# Tuning a nanobody against a bacterial BMC domain

The target is a bacterial BMC domain-containing protein: MSSEAIGLIETKGLVAQIEASDAMLKAANVTLVDQIQIGGAFITTVIQGDIGSVRAAVDAGAAAASQIGELVGAHVIARPSEGLMANFI

The starting binder is a 119-residue nanobody: QVQLVESGGGLVQAGGSLRLSCAASGYTGIILSMGWYRQAPGKERELVAGINLFLGSTYYADSVKGRFTISRDNAKNTVYLQMNSLKPEDTAVYYCAAALIGGGGKTYWGQGTQVTVSS

Computed backbone of the complex, before any changes:
């Protein structure tokens, strides 16, 4: 639990984010933690799970968002800092 | 309890420059994004600039593109807004904003700093 990896996918617009999130959840056993938007049309979805699952999910989500043309970026945090997980669970 | 403290506001003549700073403290976890909004009297608060601290992506309102630059200092958990070629229309209270991973989409706001551009 506390050593789980975090995945991030940022898209322009909600449609691309729904497609990316669906692809992520179908590709691996990961949990959707949050969706974050701070101004503008850019949305970031946060997932967590074991590192292999998170990497597979992020790869699938990025591919799905790129096919729509709305992917801004993707990132994996393999070992979040101490205390990060306590704020999400 | 994210605390956002803005600084750098003030009075400046048109064509001048100011640099705003926003320091974040008092939080646990990770700040994903920070940004600047502004609100002029009688107008709605509007996005000025934003930055995703992990991906490095930046966003600007059309009205400030080419004049304003958002940047960050990772060592200090601080973001900056460099405002060049200021116009009277830029007069507003400027607010720092932040969003945290796991914050449920909530935006945290600073108290605001007044920027006044005289003609």
């Amino acid at each position: 639990m506390s050593s789980e990896a975090i995945g991030l996918i940022e898209t322009k617009g909600l449609v691309a984010q729904i497609e990316a999130s669906d692809a992520m959840l179908k590709a691996a056993n990961v949990t959707l933690v949050d969706q974050i938007q701070i101004g503008g049309a850019f949305i970031t979805t946060v997932i967590q799970g074991d590192i292999g699952s998170v990497r597979a999910a992020v790869d699938a989500g990025a591919a799905a968002a790129s096919q729509i043309g709305e992917l801004v970026g993707a990132h994996v945090i393999a070992r979040p800092s101490e205390g990060l997980m306590a704020n999400f669970i | 309890q994210v605390q956002l403290v803005e600084s750098g506001g003030g009075l400046v003549q048109a064509g001048g420059s100011l640099r705003l700073s926003c320091a974040a403290s008092g939080y646990t976890g990770i700040i994903l994004s920070m940004g600047w909004y502004r609100q002029a009297p009688g107008k709605e608060r509007e996005l000025v600039a934003g930055i995703n601290l992990f991906l490095g992506s930046t966003y600007y309102a059309d009205s400030v593109k080419g004049r304003f630059t958002i940047s960050r200092d990772n060592a200090k958990n601080t973001v900056y807004l460099q405002m060049n070629s200021l116009k009277p229309e830029d007069t507003a209270v400027y607010y720092c904003a932040a969003a945290l991973i796991g914050g449920g989409g909530k935006t945290y706001w600073g108290q605001g700093t007044q920027v006044t551009v005289s003609s």

The site is a largely nonpolar patch of target strands, including L8, I36, I38, F42 and V46, with two acidic residues, E10 and D34. At the start, the binder's CDR1 rests on I36 and I38, CDR2 hydrogen-bonds to E10, and the CDR3 backbone hydrogen-bonds to D34.

All structures and binding effects here are computed, not measured. Numbering runs sequentially along each chain rather than following an antibody scheme. Every substitution is made in the binder, on the best design so far, called the incumbent.

## Trial 1

True or false: Y59G in CDR2 strengthens binding? False; predicted binding gets weaker. The tyrosine lies against target F42, and glycine has no side chain to replace that aromatic contact. The variant cannot be placed with confidence, so this explanation is tentative. The starting design stays.

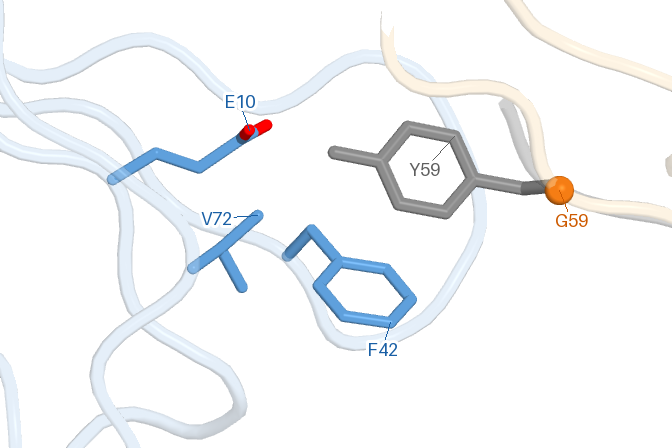
Y59G overlaid on the earlier pose near target E10, F42 and V72, with the old side chain gray, the new residue orange and target residues blue. Throughout, dashed lines are the polar contacts of just the one model drawn; the description keeps to bonds found in a majority of the models.

## Trial 2

How does the CDR1 pair T28H and G29S stack up against the incumbent? Roughly level in predicted binding. Histidine loses threonine's hydrogen bond to target N87, and as the pose shifts, position 29 goes from grazing target L84 and N87 to grazing G83. That hydrogen bond seems dispensable. Neither substitution is kept.

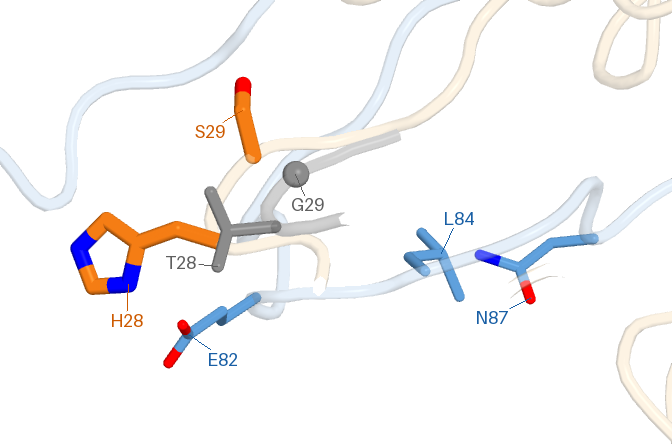
T28H and G29S near target E82, L84 and N87.

## Trial 3

Could Y59G with G104R give the binder a tighter hold? No, a looser hold is predicted, with no reliable pose. The ring against target F42 goes again, while arginine replaces a CDR3 glycine whose backbone bonds to target D34. A nearby positive charge might suit an aspartate, but it does not rescue Y59G. Both are dropped.

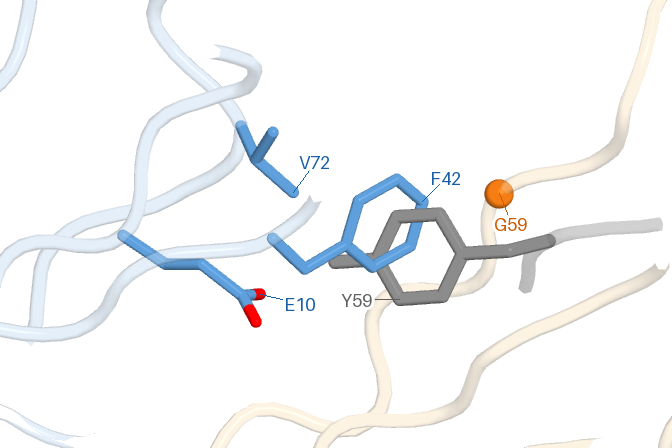
Y59G near target E10, F42 and V72.

## Trial 4

How do L32N and I101V alter the interaction? It is predicted to diminish, and the pose becomes uncertain. In CDR1, L32 packs against target I36 and T44; in CDR3, I101 meets target V46 and F88. Making one polar and shortening the other could each weaken nonpolar packing. The incumbent stands.

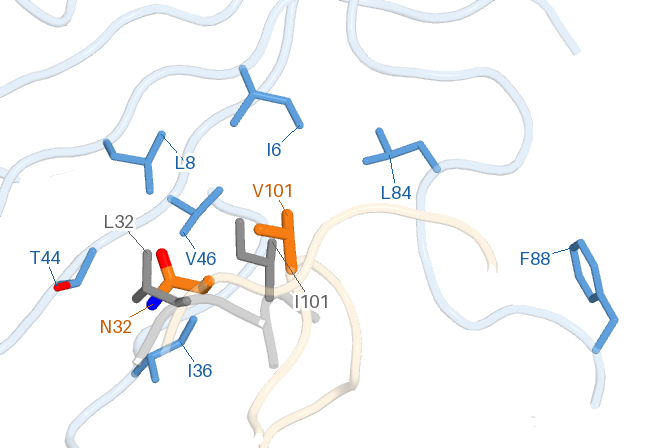
L32N and I101V near target I6, L8, I36, T44, V46, L84 and F88.

## Trial 5

Does the variant with L55F and Y59G bind more tightly than the incumbent? Yes, it is predicted to. In CDR2, phenylalanine keeps leucine's contacts with target E10, G73 and A74 and adds L8 and H75, while G59 only brushes target G39 and F42. Binder A99 gains target I36, binder I101 trades target V46 for M85, and binder G103 loses its bond to target D34.

Since Y59G alone is unfavorable, the ring's broader coverage probably drives the gain. Both substitutions are carried forward.

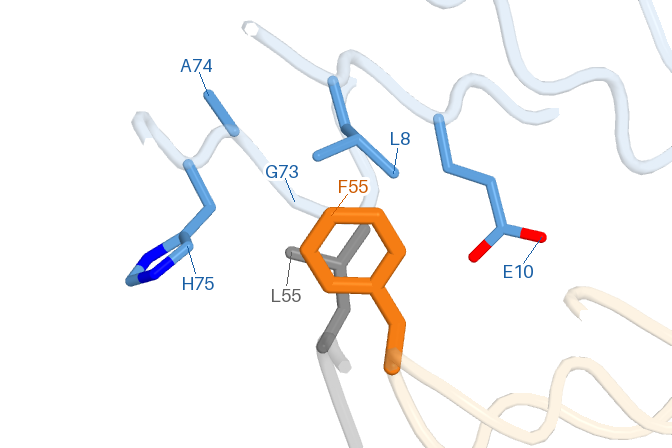
L55F near target L8, E10, G73, A74 and H75.

## Trial 6

True or false: F54I in CDR2 strengthens binding? True, predicted binding improves. The ring covers target L8, H75 and I77, whereas isoleucine hardly reaches L8. But the pose shifts: binder I101 leaves target M85 for L8 and F88, and binder G103 regains target D34, although binder S33 loses its packing on target I38. The smaller residue may let CDR3 settle better. F54I joins the incumbent.

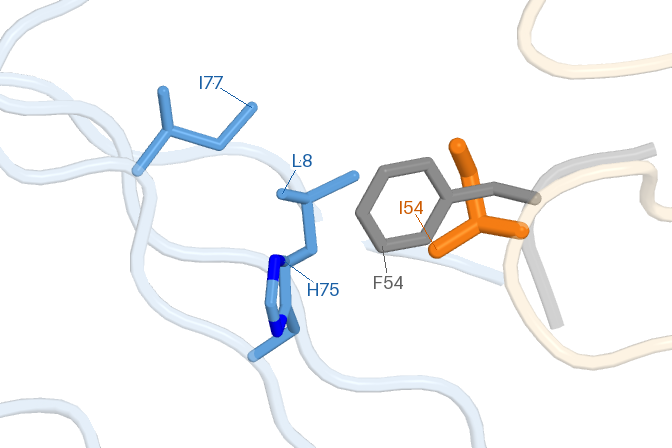
F54I near target L8, H75 and I77.

## Trial 7

How does the variant with S57A and G104S compare with the incumbent? Far behind in predicted binding, and without a dependable pose. In CDR2, S57 hydrogen-bonds to target E10 and rests on F42; alanine lacks the hydroxyl. Serine at 104 may restrict the backbone that bonds to target D34. Either could be responsible, and neither is kept.

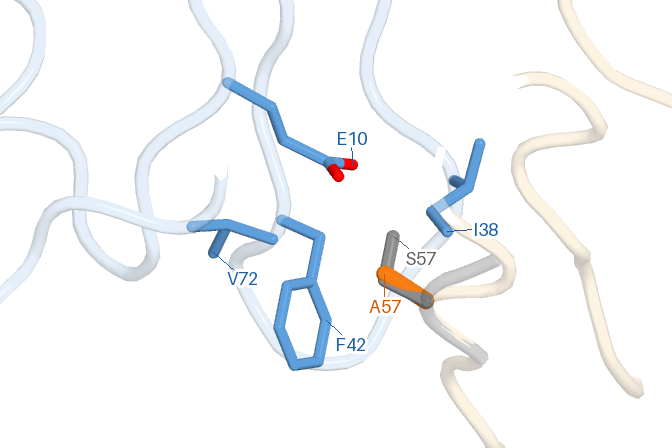
S57A overlaid on the earlier pose near target E10, I38, F42 and V72.

## Trial 8

Could G59R tighten the hold? No, the predicted hold is much looser. Where glycine only skims the surface, arginine forms a salt bridge with target E10, hydrogen-bonds to the I38 backbone and packs against G39 and F42. Binder S33 regains target I38, while binder S57 loses target F42. These attractive-looking contacts do not explain the drop. Glycine stays.

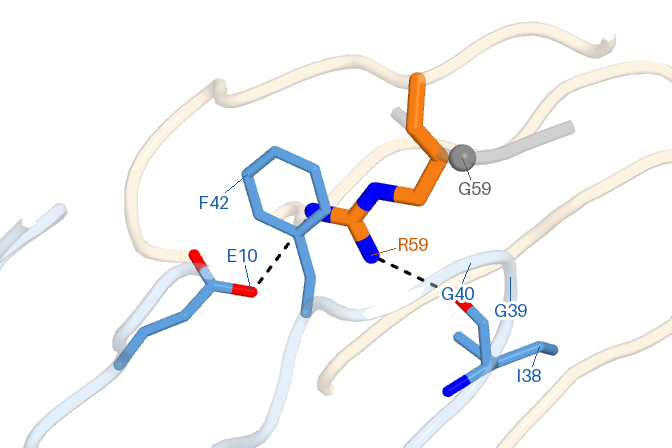
G59R near target E10, I38, G39, G40 and F42.

## Trial 9

What do G29S and G50Q do to the interaction? It is predicted to diminish sharply. Position 29 loses its faint contacts. In CDR2, glutamine presses against target I38 and F42, where glycine just grazes I38. The pose shifts, bringing binder S33, Y37 and A97 onto target I38 but breaking three binder-to-target contacts: T28 to N87, S57 to F42 and I101 to L8. Glutamine may be wedging the surfaces out of register, though it is not tested alone. Both are discarded.

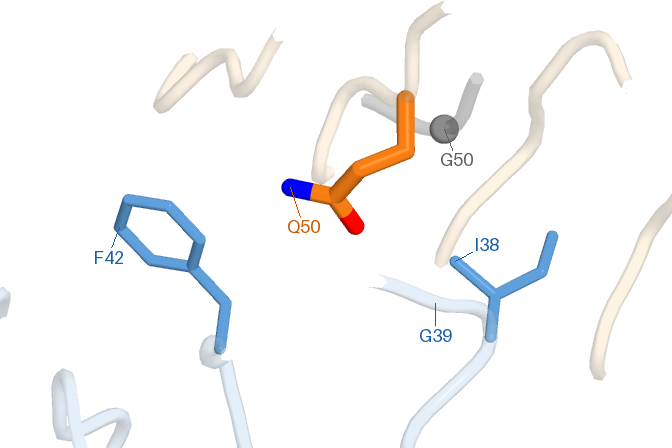
G50Q near target I38, G39 and F42.

## Trial 10

Does the L32E variant bind more tightly? No; predicted binding is much weaker, and no convincing pose emerges. Leucine sits against target I36 and T44, where a carboxylate would probably pay heavily for shedding water. The earlier result with asparagine also fits a preference for a nonpolar residue. L32 remains.

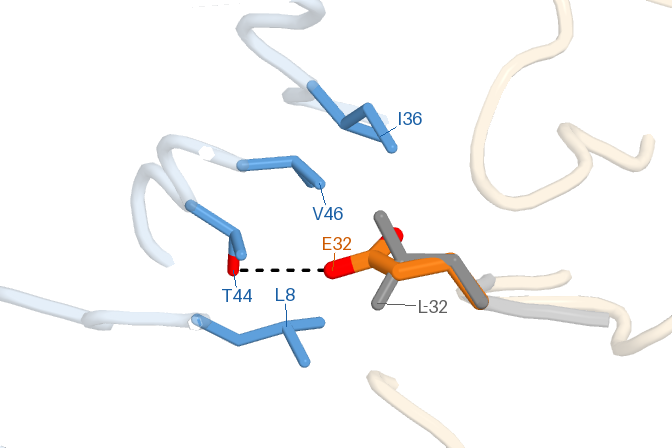
L32E near target L8, I36, T44 and V46.

## Trial 11

True or false: I101F with G103H strengthens binding? True, the prediction improves. Isoleucine contacts target L8, L84 and F88; phenylalanine instead lies on I6, V33 and V46, a nonpolar patch suited to a ring. H103 retains the backbone bond to target D34. Binder L32 gains target D34 and binder I54 gains target L8, while binder T28 loses its bond to target N87. The ring is a plausible cause, but the credit belongs to the pair, and both are kept.

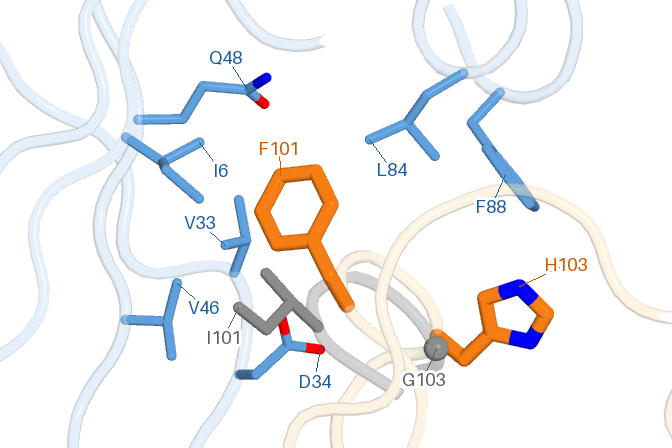
I101F and G103H near target I6, V33, D34, V46, Q48, L84 and F88.

## Trial 12

How does S33A in CDR1 stack up against the incumbent? About level, as modelled. Serine and alanine both make only glancing contact with target I36 and I38, so the hydroxyl seems to contribute little. Serine stays.

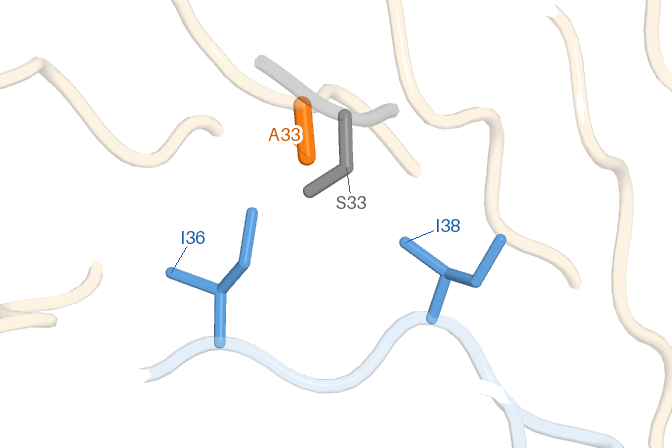
S33A near target I36 and I38.

## Trial 13

Could G29S with T107E give a tighter hold? Yes, a tighter hold is predicted. Position 29 moves from brushing target L84 to brushing M85, and position 107 in CDR3 has no stable target contact before or after. The contacts do not explain the gain, and neither substitution is tested alone. Both enter the incumbent.

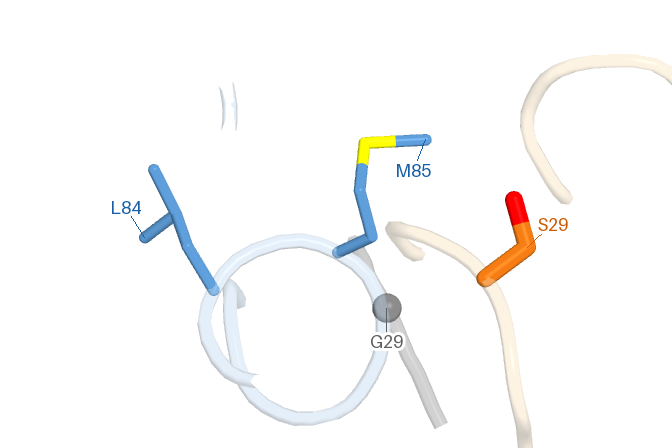
G29S near target L84 and M85.

## Trial 14

How do S29G and F55Y alter the interaction? A large loss is predicted, with the pose in doubt. S29G reverses a change at a position that only grazes target M85. F55Y adds a hydroxyl to the ring lying on target L8, E10 and G73 to H75, where it may lack room or a partner. The effects cannot be separated, and both are dropped.

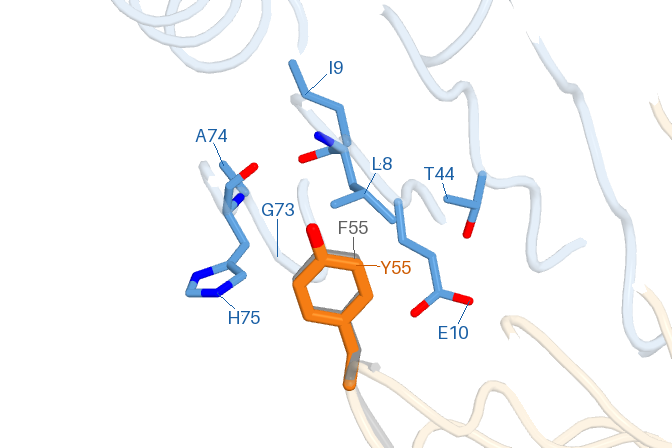
F55Y overlaid on the earlier pose near target L8, I9, E10, T44, G73, A74 and H75.

## Trial 15

Does the CDR2 variant with I51L and N52R bind more tightly? No; predicted binding is far weaker, and its placement is unreliable. I51 scarcely touches target I38, but N52 hydrogen-bonds to target E10 and T44. Arginine complements glutamate in charge, yet may be too long to reproduce those bonds. The incumbent stands.

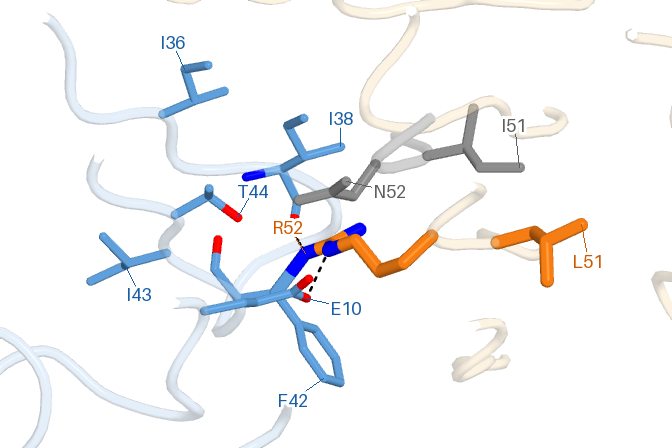
I51L and N52R near target E10, I36, I38, F42, I43 and T44.

## Trial 16

True or false: N52V with G59N strengthens binding? False; predicted binding falls steeply, again without a trustworthy pose. Valine cannot make asparagine's side-chain bonds to target E10 and T44, and N59 adds bulk beside target I38 to G40 and F42. Both replacements at 52 point to a need for a compact polar group, though each comes with a second substitution. Neither change is kept.

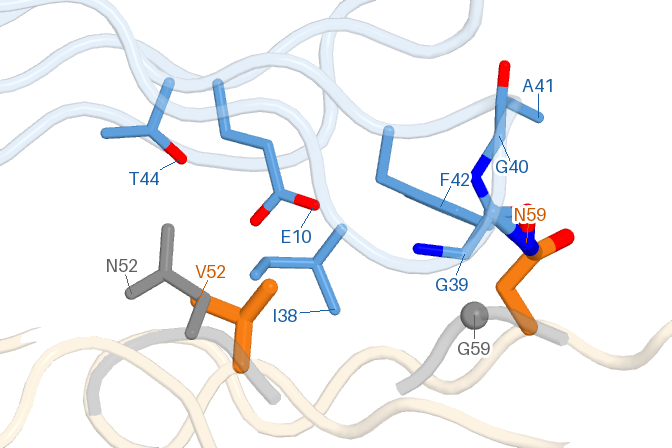
N52V and G59N near target E10, I38, G39, G40, A41, F42 and T44.

## Trial 17

How does the CDR1 pair Y27F and T28S compare with the incumbent? Roughly level in predicted binding. Tyrosine skims target A86 and I89, whereas phenylalanine packs against A86, N87 and F88. Position 28 still grazes target M85. Binder I31, M34 and L53 also gain target F88, yet this extra packing brings no clear benefit. Neither substitution is kept.

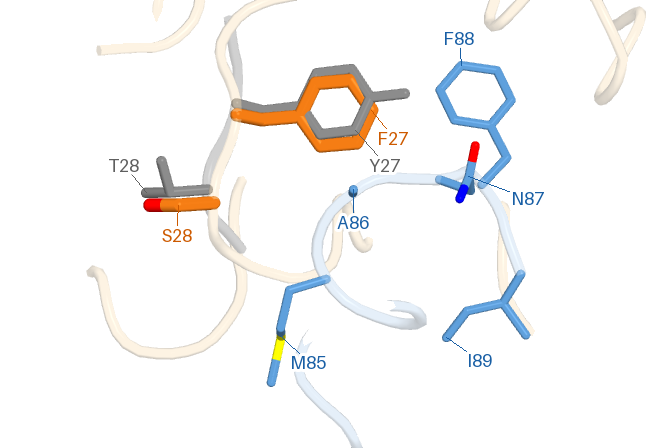
Y27F and T28S near target M85, A86, N87, F88 and I89.

## What the target wants

The best design comes from trial 13 and carries G29S, F54I, L55F, Y59G, I101F, G103H and T107E. It is predicted to bind far better than the start, with a confidently modelled interface.

Its sequence is: QVQLVESGGGLVQAGGSLRLSCAASGYTSIILSMGWYRQAPGKERELVAGINLIFGSTGYADSVKGRFTISRDNAKNTVYLQMNSLKPEDTAVYYCAAALFGHGGKEYWGQGTQVTVSS

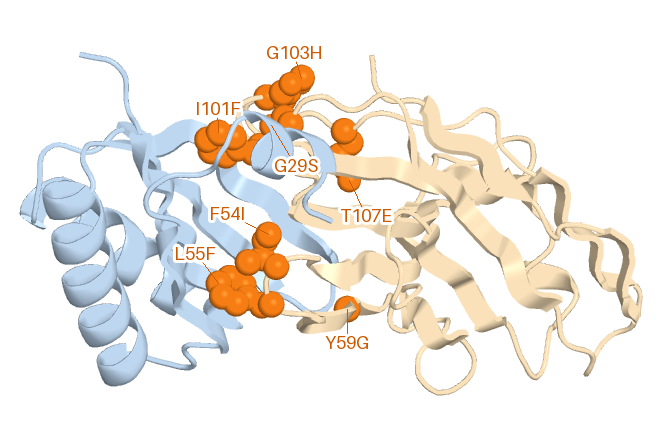
The final complex, with the target pale blue, the binder pale orange and side chains that differ from the start as orange spheres.

The predictions favor nonpolar cover for the target's strands: binder L32 on target I36, F55 across target L8 and G73 to H75, and F101 on target I6, V33 and V46. Beside F55, they prefer isoleucine to a second ring at 54.

They also favor hydrogen bonds to both acidic residues. Compact, polar binder residues N52 and S57 serve target E10, while the backbone of binder residues 102 to 105 serves target D34. Glycine at binder position 50 allows a backbone bond to target I38, and glycine at 59 works once F55 is present.

The predictions argue against charge at binder position 32 and arginine at 59, even with its salt bridge. On evidence from paired substitutions, they also discourage bulk at 50, a hydroxyl on the ring at 55, and replacing N52, S57 or G104.